The target is a histidine phosphatase family protein from Alphaproteobacteria.

Target sequence: MNSRPPIYFVRHGETDWNKQGLIQGWIDTPLNERGHFQAREIASLLAALPGISQFDFIVSPLTRAKQTISYILAALDLPDHRVKEDAAVKELGFGIWEGKPFWELKASPVYPADDDGRYAWRPEGGESYADGNERISAWLAGIDRPTVVVAHGAIGRCLIGHVAGLDPASTVGLRTPQGCYCRLQDKNADWFDAQGGAA

Starting binder sequence: MTADDLTDADRDIVELFIEYHLSGVESFDADRLEVTLRGPSGRLTTYTIDPSRADGSILDAANDMIDDVPDNNRVYGI

Computed backbone of the complex, before any changes:
């Protein structure tokens, strides 16, 4: 029996760079006003989960993720030492594209036209989805309790794709909305939000 | 800004911006600046980007429209 405990994935709340369509990667942008609101809503949703005060809490070292999980800890009245920062769940680095509009990348001849190509493609100075999958695979081996993890869009796609056994094109094509959490259990990924659940 | 101030390049960038931010895009009318979204129930709703809301860029107006879109249609790609 190799059943893994459930993982509750949260993408950090909105930043101004999300709103402007700018590529963030490792650039350490903070939540904007909407992002703070989204984090409070997610904290309320998670607080309703049975036994959640006993879960492990893991966060990306980037400010936007740390700001997001702080609302979760506050809603649960848990001290800061309950959170473990882990670079394995840091966003993918986008290298020379960080700070640029995503439409410049999408128009660039170096950006592959199809999702299979995009999975293996590594931006100069950055990481591919394949690199992210390798990080996530190693991280998952250490998960032995129900866990809340606050991280990012691209690394979150790697996590969901890995758990659900998705092929490269399906992994790259995943949508990871903000203001939601995703429960990963067995090979299932289920999304929950304040407006009444999964699509 | 008014709709007459928009270039074809502005309209192309708006389309990419919409695709980046939203899921369920059923259609985008670049001339009318109208986005039709399909919600989770299958209901279609049309939103209009108002160029008068721009503050230096048509993307300001696009963001203003996106603020009215329900969260379950927002994805923020990459």
């Amino acid at each position: 029996m190799n059943s893994r405990p459930p993982i509750y994935f949260v993408r950090h709340g909105e930043t101004d760079w999300n709103k402007q369509g700018l590529i963030q990667g490792w650039i350490d942008t903070p939540l904007n006003e909407r992002g703070h609101f989204q984090a409070r809503e997610i904290a309320s949703l998670l607080a309703a989960l049975p036994g959640i005060s006993q879960f492990d809490f893991i966060v990306s070292p980037l400010t936007r993720a740390k700001q997001t999980i702080s609302y979760i800890l506050a809603a649960l009245d848990l001290p800061d030492h309950r959170v473990k920062e882990d670079a394995a769940v840091k966003e993918l680095g986008f290298g020379i594209w960080e700070g640029k509009p995503f439409w410049e990348l999408k128009a660039s001849p170096v950006y592959p036209a199809d999702d299979d190509g995009r999975y293996a493609w590594r931006p100069e100075g950055g990481e591919s989805y394949a690199d992210g999958n390798e990080r996530i695979s190693a991280w998952l081996a250490g998960i032995d309790r129900p866990t809340v993890v606050v991280a990012h869009g691209a690394i979150g796609r790697c996590l969901i794709g890995h758990v659900a056994g998705l092929d490269p094109a399906s992994t790259v094509g995943l949508r990871t909305p903000q203001g939601c959490y995703c429960r990963l259990q067995d090979k299932n990924a289920d999304w929950f939000d304040a407006q009444g659940g999964a699509a | 800004m008014t709709a007459d101030d928009l270039t074809d390049a502005d309209r192309d960038i708006v389309e990419l911006f919409i695709e980046y931010h939203l899921s369920g895009v059923e259609s985008f009318d670049a001339d009318r600046l109208e986005v039709t979204l399909r919600g989770p129930s299958g209901r279609l709703t049309t939103y209009t980007i108002d160029p008068s809301r721009a503050d230096g860029s048509i993307l300001d107006a696009a963001n203003d429209m996106i603020d009215d879109v329900p969260d379950n249609n927002r994805v923020y790609g990459i």

Every structure and outcome here is computed, and no binding has been measured.

The first variant is L16N+F17H, in the binder's first helix. L16 rests against target F102, W103 and K106, and F17 against target Q20 and W103. This variant is predicted to engage the target far less strongly than the starting design, which remains the current lead. It cannot be placed reliably on the target. Polar side chains probably cover that aromatic patch poorly, though the blame can't be divided between them.

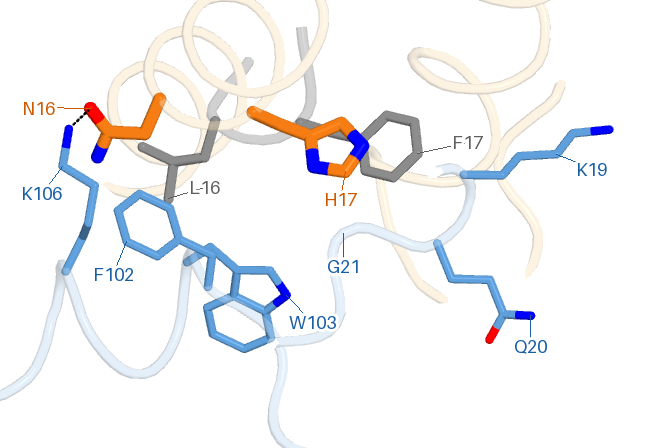
L16N+F17H near target F102, W103 and K106, with old side chains in gray, new ones in orange and target residues in blue. Only one of the repeated predictions is pictured each time, with dashes for its possible hydrogen bonds; the text follows the consensus of the predictions, so the two can differ.

In I13W+G77N, first-helix I13 touches target W103, while G77, in the binder's C-terminal loop, just grazes target R157. The change leaves predicted affinity about the same, and the current lead stays. W13 finds no lasting partner, and N77 only brushes target R157 and L174. Binder Y76 and I78 pick up target K19 and F102, respectively, which may offset the lost contact.

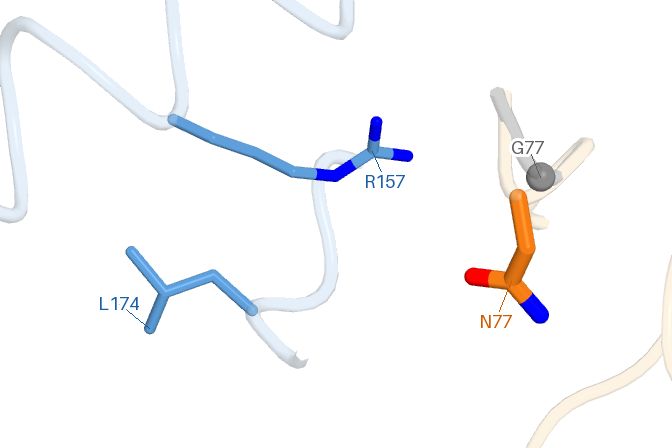
G77N beside target R157 and L174.

D67W replaces a second-helix aspartate that forms a salt bridge with target K19. Predicted binding is far lower, so the replacement is dropped. No dependable bound arrangement emerges. Tryptophan removes the charge pairing and adds a lot of bulk, and either could be the problem.

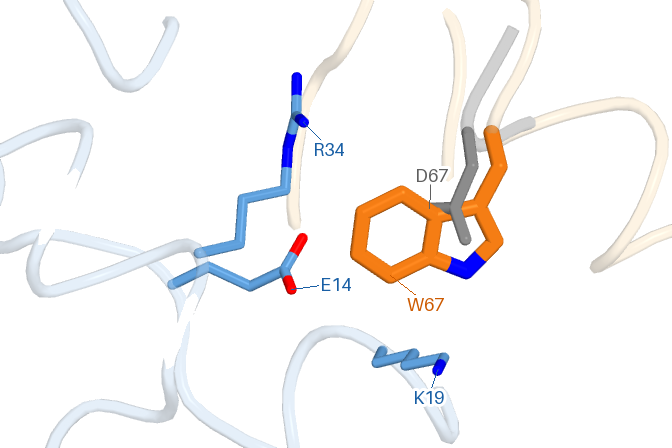
D67W with target E14, K19 and R34.

D67Q+V75L changes the same aspartate along with loop residue V75, which lies against target R175 and hydrogen-bonds through its backbone to target R11. Against the current lead, it is predicted to be weaker and is set aside. The placement is again uncertain. Glutamine is much smaller than tryptophan but also uncharged, which hints that the salt bridge matters, although V75L could contribute.

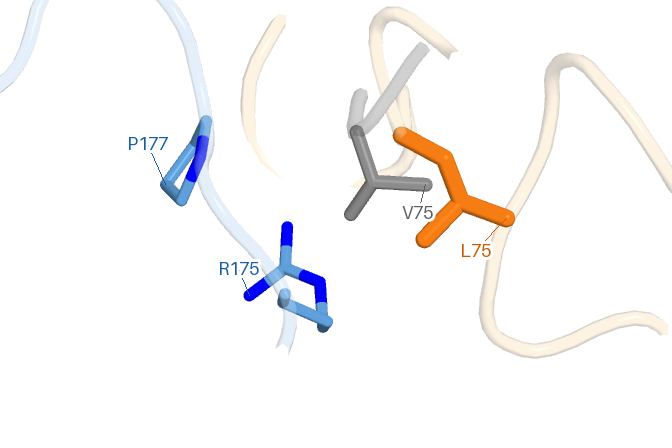
V75L next to target R175 and P177.

N72R alters a loop asparagine that makes only glancing contact with target D193. It appears to improve binding in the model and becomes the current lead. R72 forms a salt bridge with target D193, hydrogen-bonds to the backbone of target G197 and touches target A199. Binder I78 also gains contact with target I23. Arginine's length and positive charge likely turn a near miss into a useful pairing.

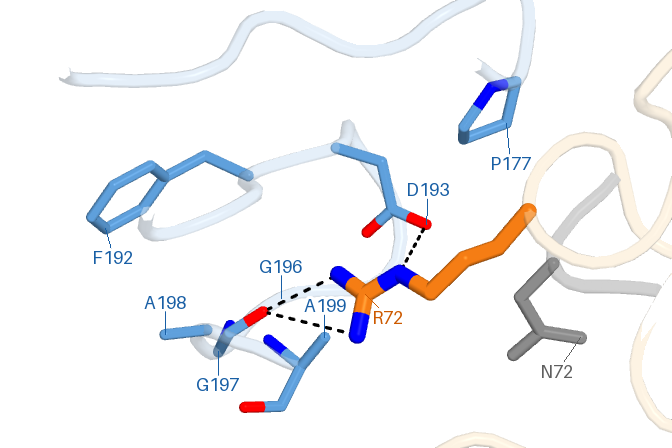
N72R with target D193, G197 and A199.

Next is N73Q+R74L, in the same loop. N73 has no consistent partner. R74 forms a salt bridge with target E14 and a backbone hydrogen bond with target Q178, but also presses against the positively charged target R34. Following these replacements, predicted binding is greatly enhanced, and both are carried forward. Q73 still has no regular contact. L74 keeps the backbone bond and nestles against target R34 and Q178, while the backbones of binder I66 and V69 now hydrogen-bond to that R34. Relieving charge repulsion plausibly outweighs the lost salt bridge, but neither replacement is tested alone.

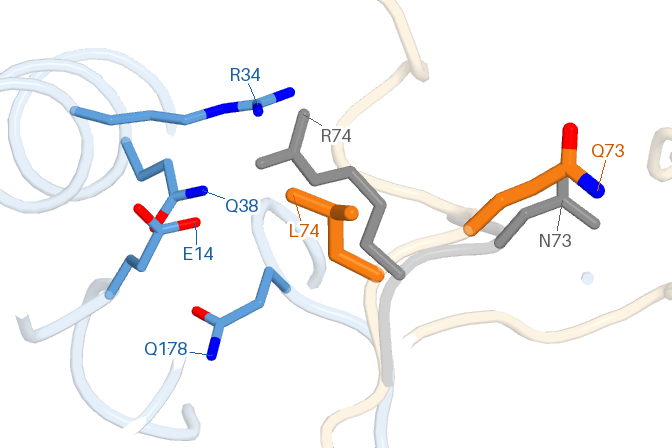
N73Q+R74L with target E14, R34, Q38 and Q178.

I13V+F17N changes first-helix residues that both lean on target W103. The variant is predicted to engage the target much less strongly than the current lead and is discarded. V13 loses the contact, and N17 only skims target F102 and W103. Since I13W+G77N gives up the position 13 contact at little cost, losing the phenylalanine ring is the likelier cause.

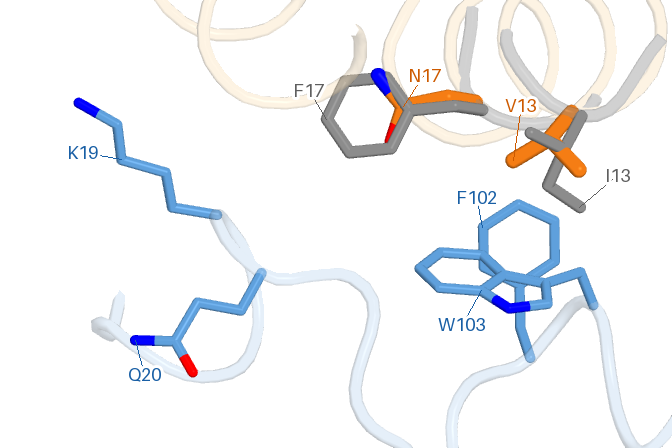
I13V+F17N facing target F102 and W103.

N63D affects the second helix, where N63 touches target K19 and hydrogen-bonds to its backbone. The change sharply decreases predicted affinity and is not kept. D63 still touches the lysine, but the hydrogen bond is gone and no salt bridge takes its place. Aspartate lacks asparagine's amide hydrogen donor and may be too short to make up for it with other contacts.

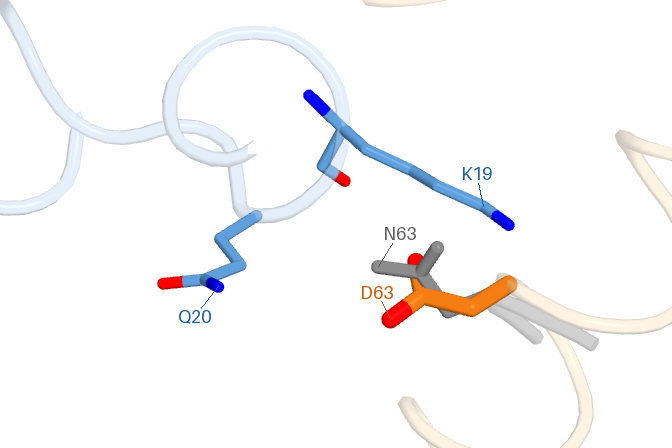
N63D beside target K19 and Q20.

D71Q+Y76R changes two well-connected loop residues. D71 forms a salt bridge with target R34, hydrogen-bonds to target Q38 and touches target Q178. Y76 hydrogen-bonds to target E14 and, through its backbone, to target R11, and lies against target N18, K19 and Q178. Predicted binding is lower, so the current lead stands. Q71 keeps the Q38 bond but loses the salt bridge. R76 pairs with target E14 but brings positive charge near target R34. Binder D67 also switches from target K19 to R34, so the rearranged charge network may be less favorable overall.

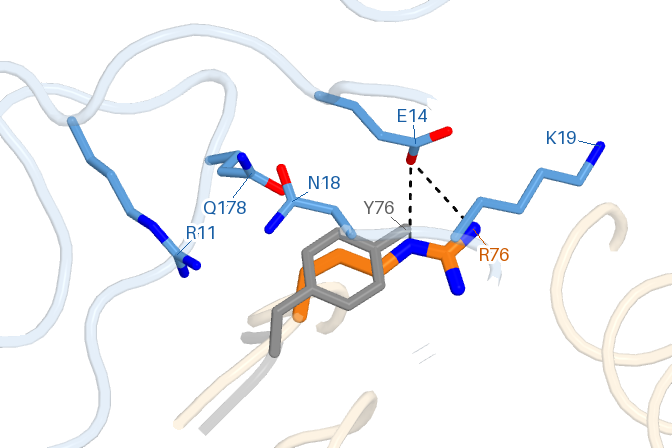
Y76R among target R11, E14, N18, K19 and Q178.

L74R+I78V restores the arginine at 74 and trims the binder's last residue. L74 sits against target R34 and Q178, and I78 against target I23, F94 and F102. Compared with the current lead, the prediction is weaker, and neither replacement is kept. R74 regains its salt bridge with target E14 but again crowds target R34, which loses its bonds to the backbones of binder I66 and V69. V78 reaches only target F94. Both repulsion and reduced hydrophobic contact could contribute.

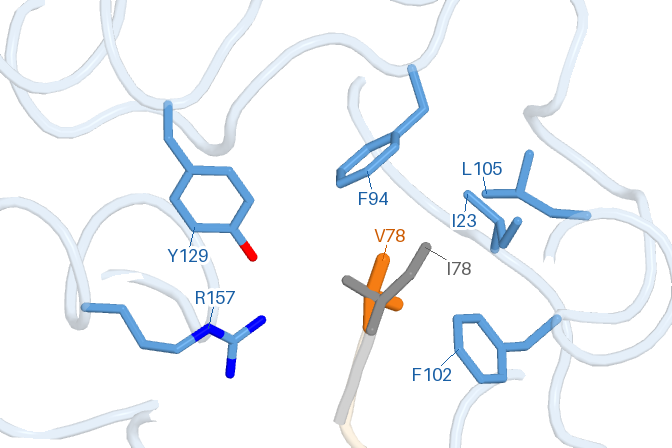
I78V with target I23, F94 and F102.

D71Q by itself changes the aspartate that engages target R34, Q38 and Q178. It appears to impair modelled binding severely and is dropped. Q71 hydrogen-bonds to the backbone of target Q178 and touches target G179, but lets go of R34 and Q38. The backbones of binder I66 and V69 release target R34 too, suggesting that the aspartate holds this arginine in position. The contacts don't clearly explain why the loss is milder alongside Y76R.

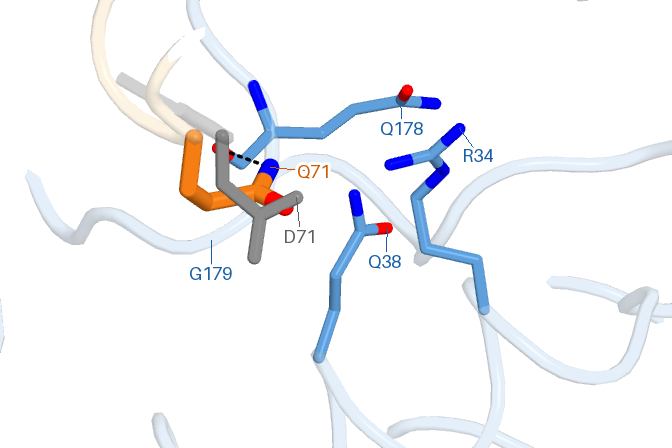
D71Q with target R34, Q38, Q178 and G179.

L74F puts an aromatic ring in place of the leucine that touches target R34 and Q178. Following this replacement, predicted binding is greatly reduced, and leucine stays. F74 still touches target Q178 but loses the backbone bond to it and the contact with R34. Neighboring binder V75 also leaves target R175. The ring is probably too bulky for the loop to sit as before.

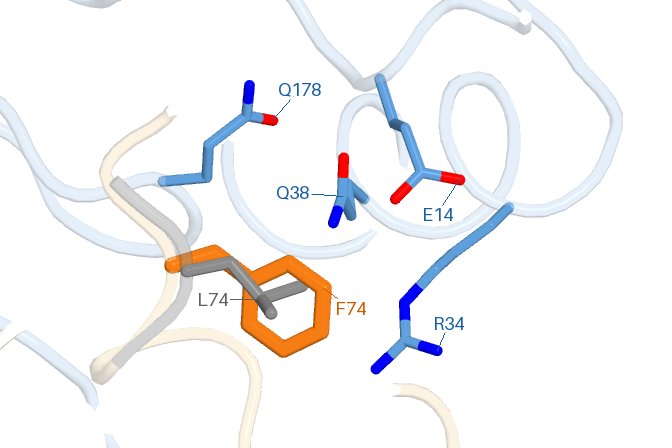
L74F with target E14, R34, Q38 and Q178.

A62V+N63E returns to the second helix. A62 makes no persistent target contact, while N63 touches target K19 and bonds to its backbone. The variant is predicted to engage the target more strongly and becomes the current lead. V62 remains without a partner, and E63 gives up the hydrogen bond but spans target K19 and Q20. In the first helix, binder F17 gains contact with target F102, and binder Y20 hydrogen-bonds to target K106. Given the N63D result, negative charge alone is an unlikely explanation. Glutamate's extra reach may help, or valine may adjust how the helices sit.

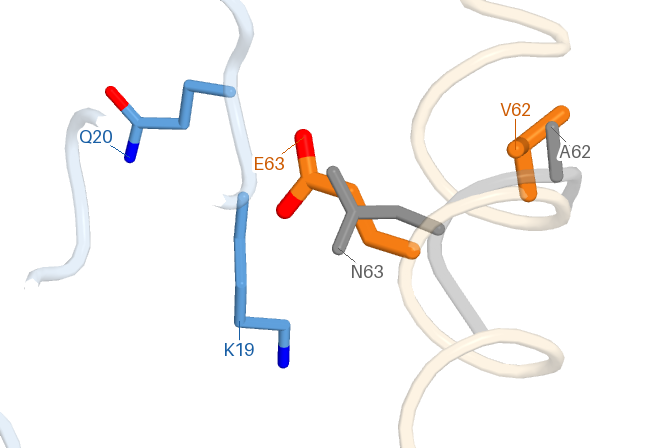
A62V+N63E near target K19 and Q20.

In L59M+Y76H, second-helix L59 touches target W103, and Y76 lies among target E14, N18, K19 and Q178. The change greatly decreases predicted affinity and is set aside. M59 keeps W103 and adds target Q20. H76 retains the hydrogen bonds to target R11 and E14 and adds one to the backbone of target N18, but no longer touches K19 or Q178. Binder D71 and L74 also lose their snug fit against target Q178. The smaller ring may support the loop less well, though methionine could share the blame.

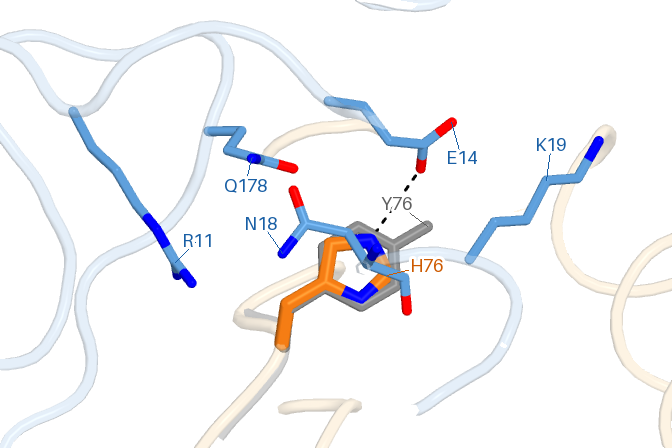
Y76H among target R11, E14, N18, K19 and Q178.

E63W+D67Y makes two second-helix acids aromatic. E63 touches target K19 and Q20, and D67 forms the salt bridge with K19. Predicted binding is far lower, so the current lead is retained. W63 hydrogen-bonds to the backbone of target K19, and Y67 hydrogen-bonds to target E14 while touching K19 and R34. However, the salt bridge is gone, and binder Y20 and H21 lose target K106 and F102, respectively. The large rings may displace the first helix while leaving target K19 without a charge partner.

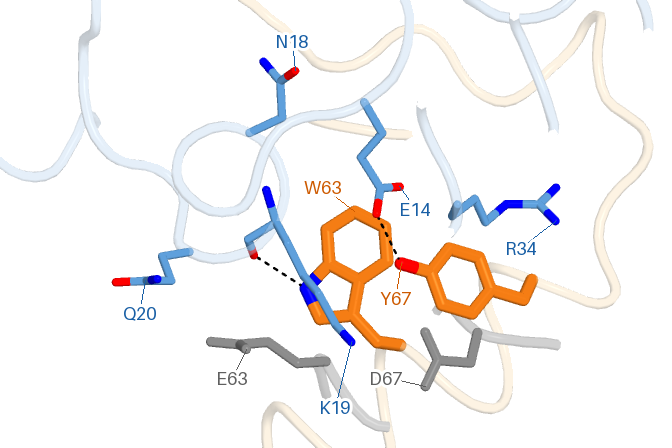
E63W+D67Y with target E14, K19, Q20 and R34.

L59I+L74I swaps two leucines for their isomer. L59 touches target W103, and L74 touches target Q178 and shares a backbone hydrogen bond with it. Against the current lead, the pair is predicted to be weaker and is not kept. Both isoleucines retain the same partners, so the contacts don't explain the drop. Branching closer to the backbone might fit less comfortably at either site.

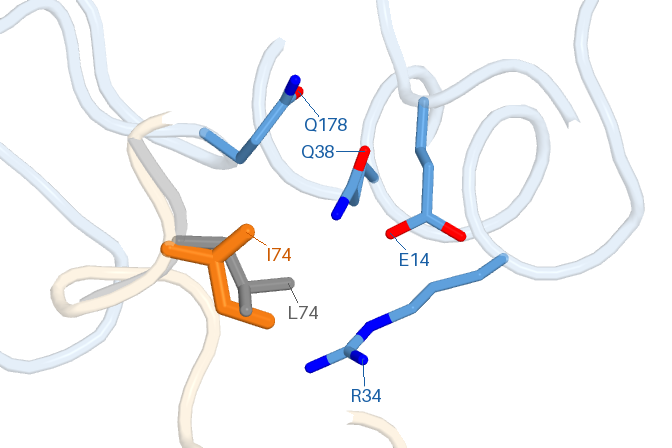
L74I with target E14, R34, Q38 and Q178.

The best design overall carries A62V+N63E+N72R+N73Q+R74L. It is predicted to bind far more strongly than the starting design, and its interface is modelled with confidence.

Final binder sequence: MTADDLTDADRDIVELFIEYHLSGVESFDADRLEVTLRGPSGRLTTYTIDPSRADGSILDAVEDMIDDVPDRQLVYGI

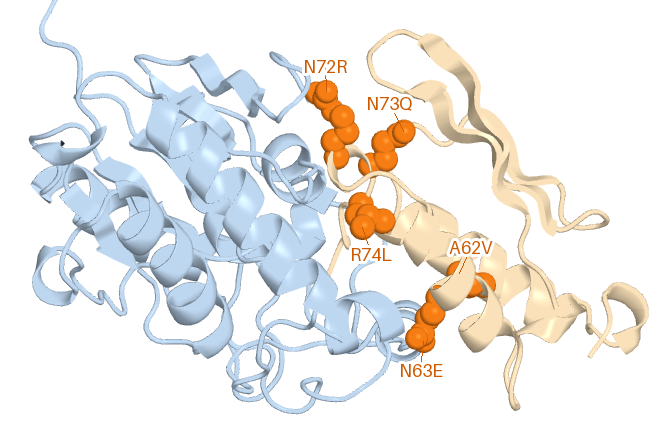
The final complex, with the target in pale blue, the binder in pale orange and side chains that differ from the start as orange spheres.

For this target, the predictions favor hydrophobic cover over its F102 and W103, supplied mainly by binder L16, F17, Y20 and L59, with Y20 also hydrogen-bonding to target K106. Position 13 seems more forgiving. They also favor specific charge pairs: binder D67 with target K19, D71 with target R34, and R72 with target D193. At binder position 63, glutamate does well in the company of V62, whereas aspartate alone does poorly.

In the C-terminal loop, the predictions favor leucine at 74 beside target Q178, tyrosine at 76 bonding to target E14, and isoleucine at 78 against target I23 and F102. The backbones of binder V75 and Y76 hold target R11. Several of these preferences rest on paired replacements and are correspondingly less certain.

The changes to avoid, going by these predictions, are polar replacements at binder 16 and 17, loss of the acids at 67 or 71, positive charge close to target R34, and bulky rings at 63, 67 or 74.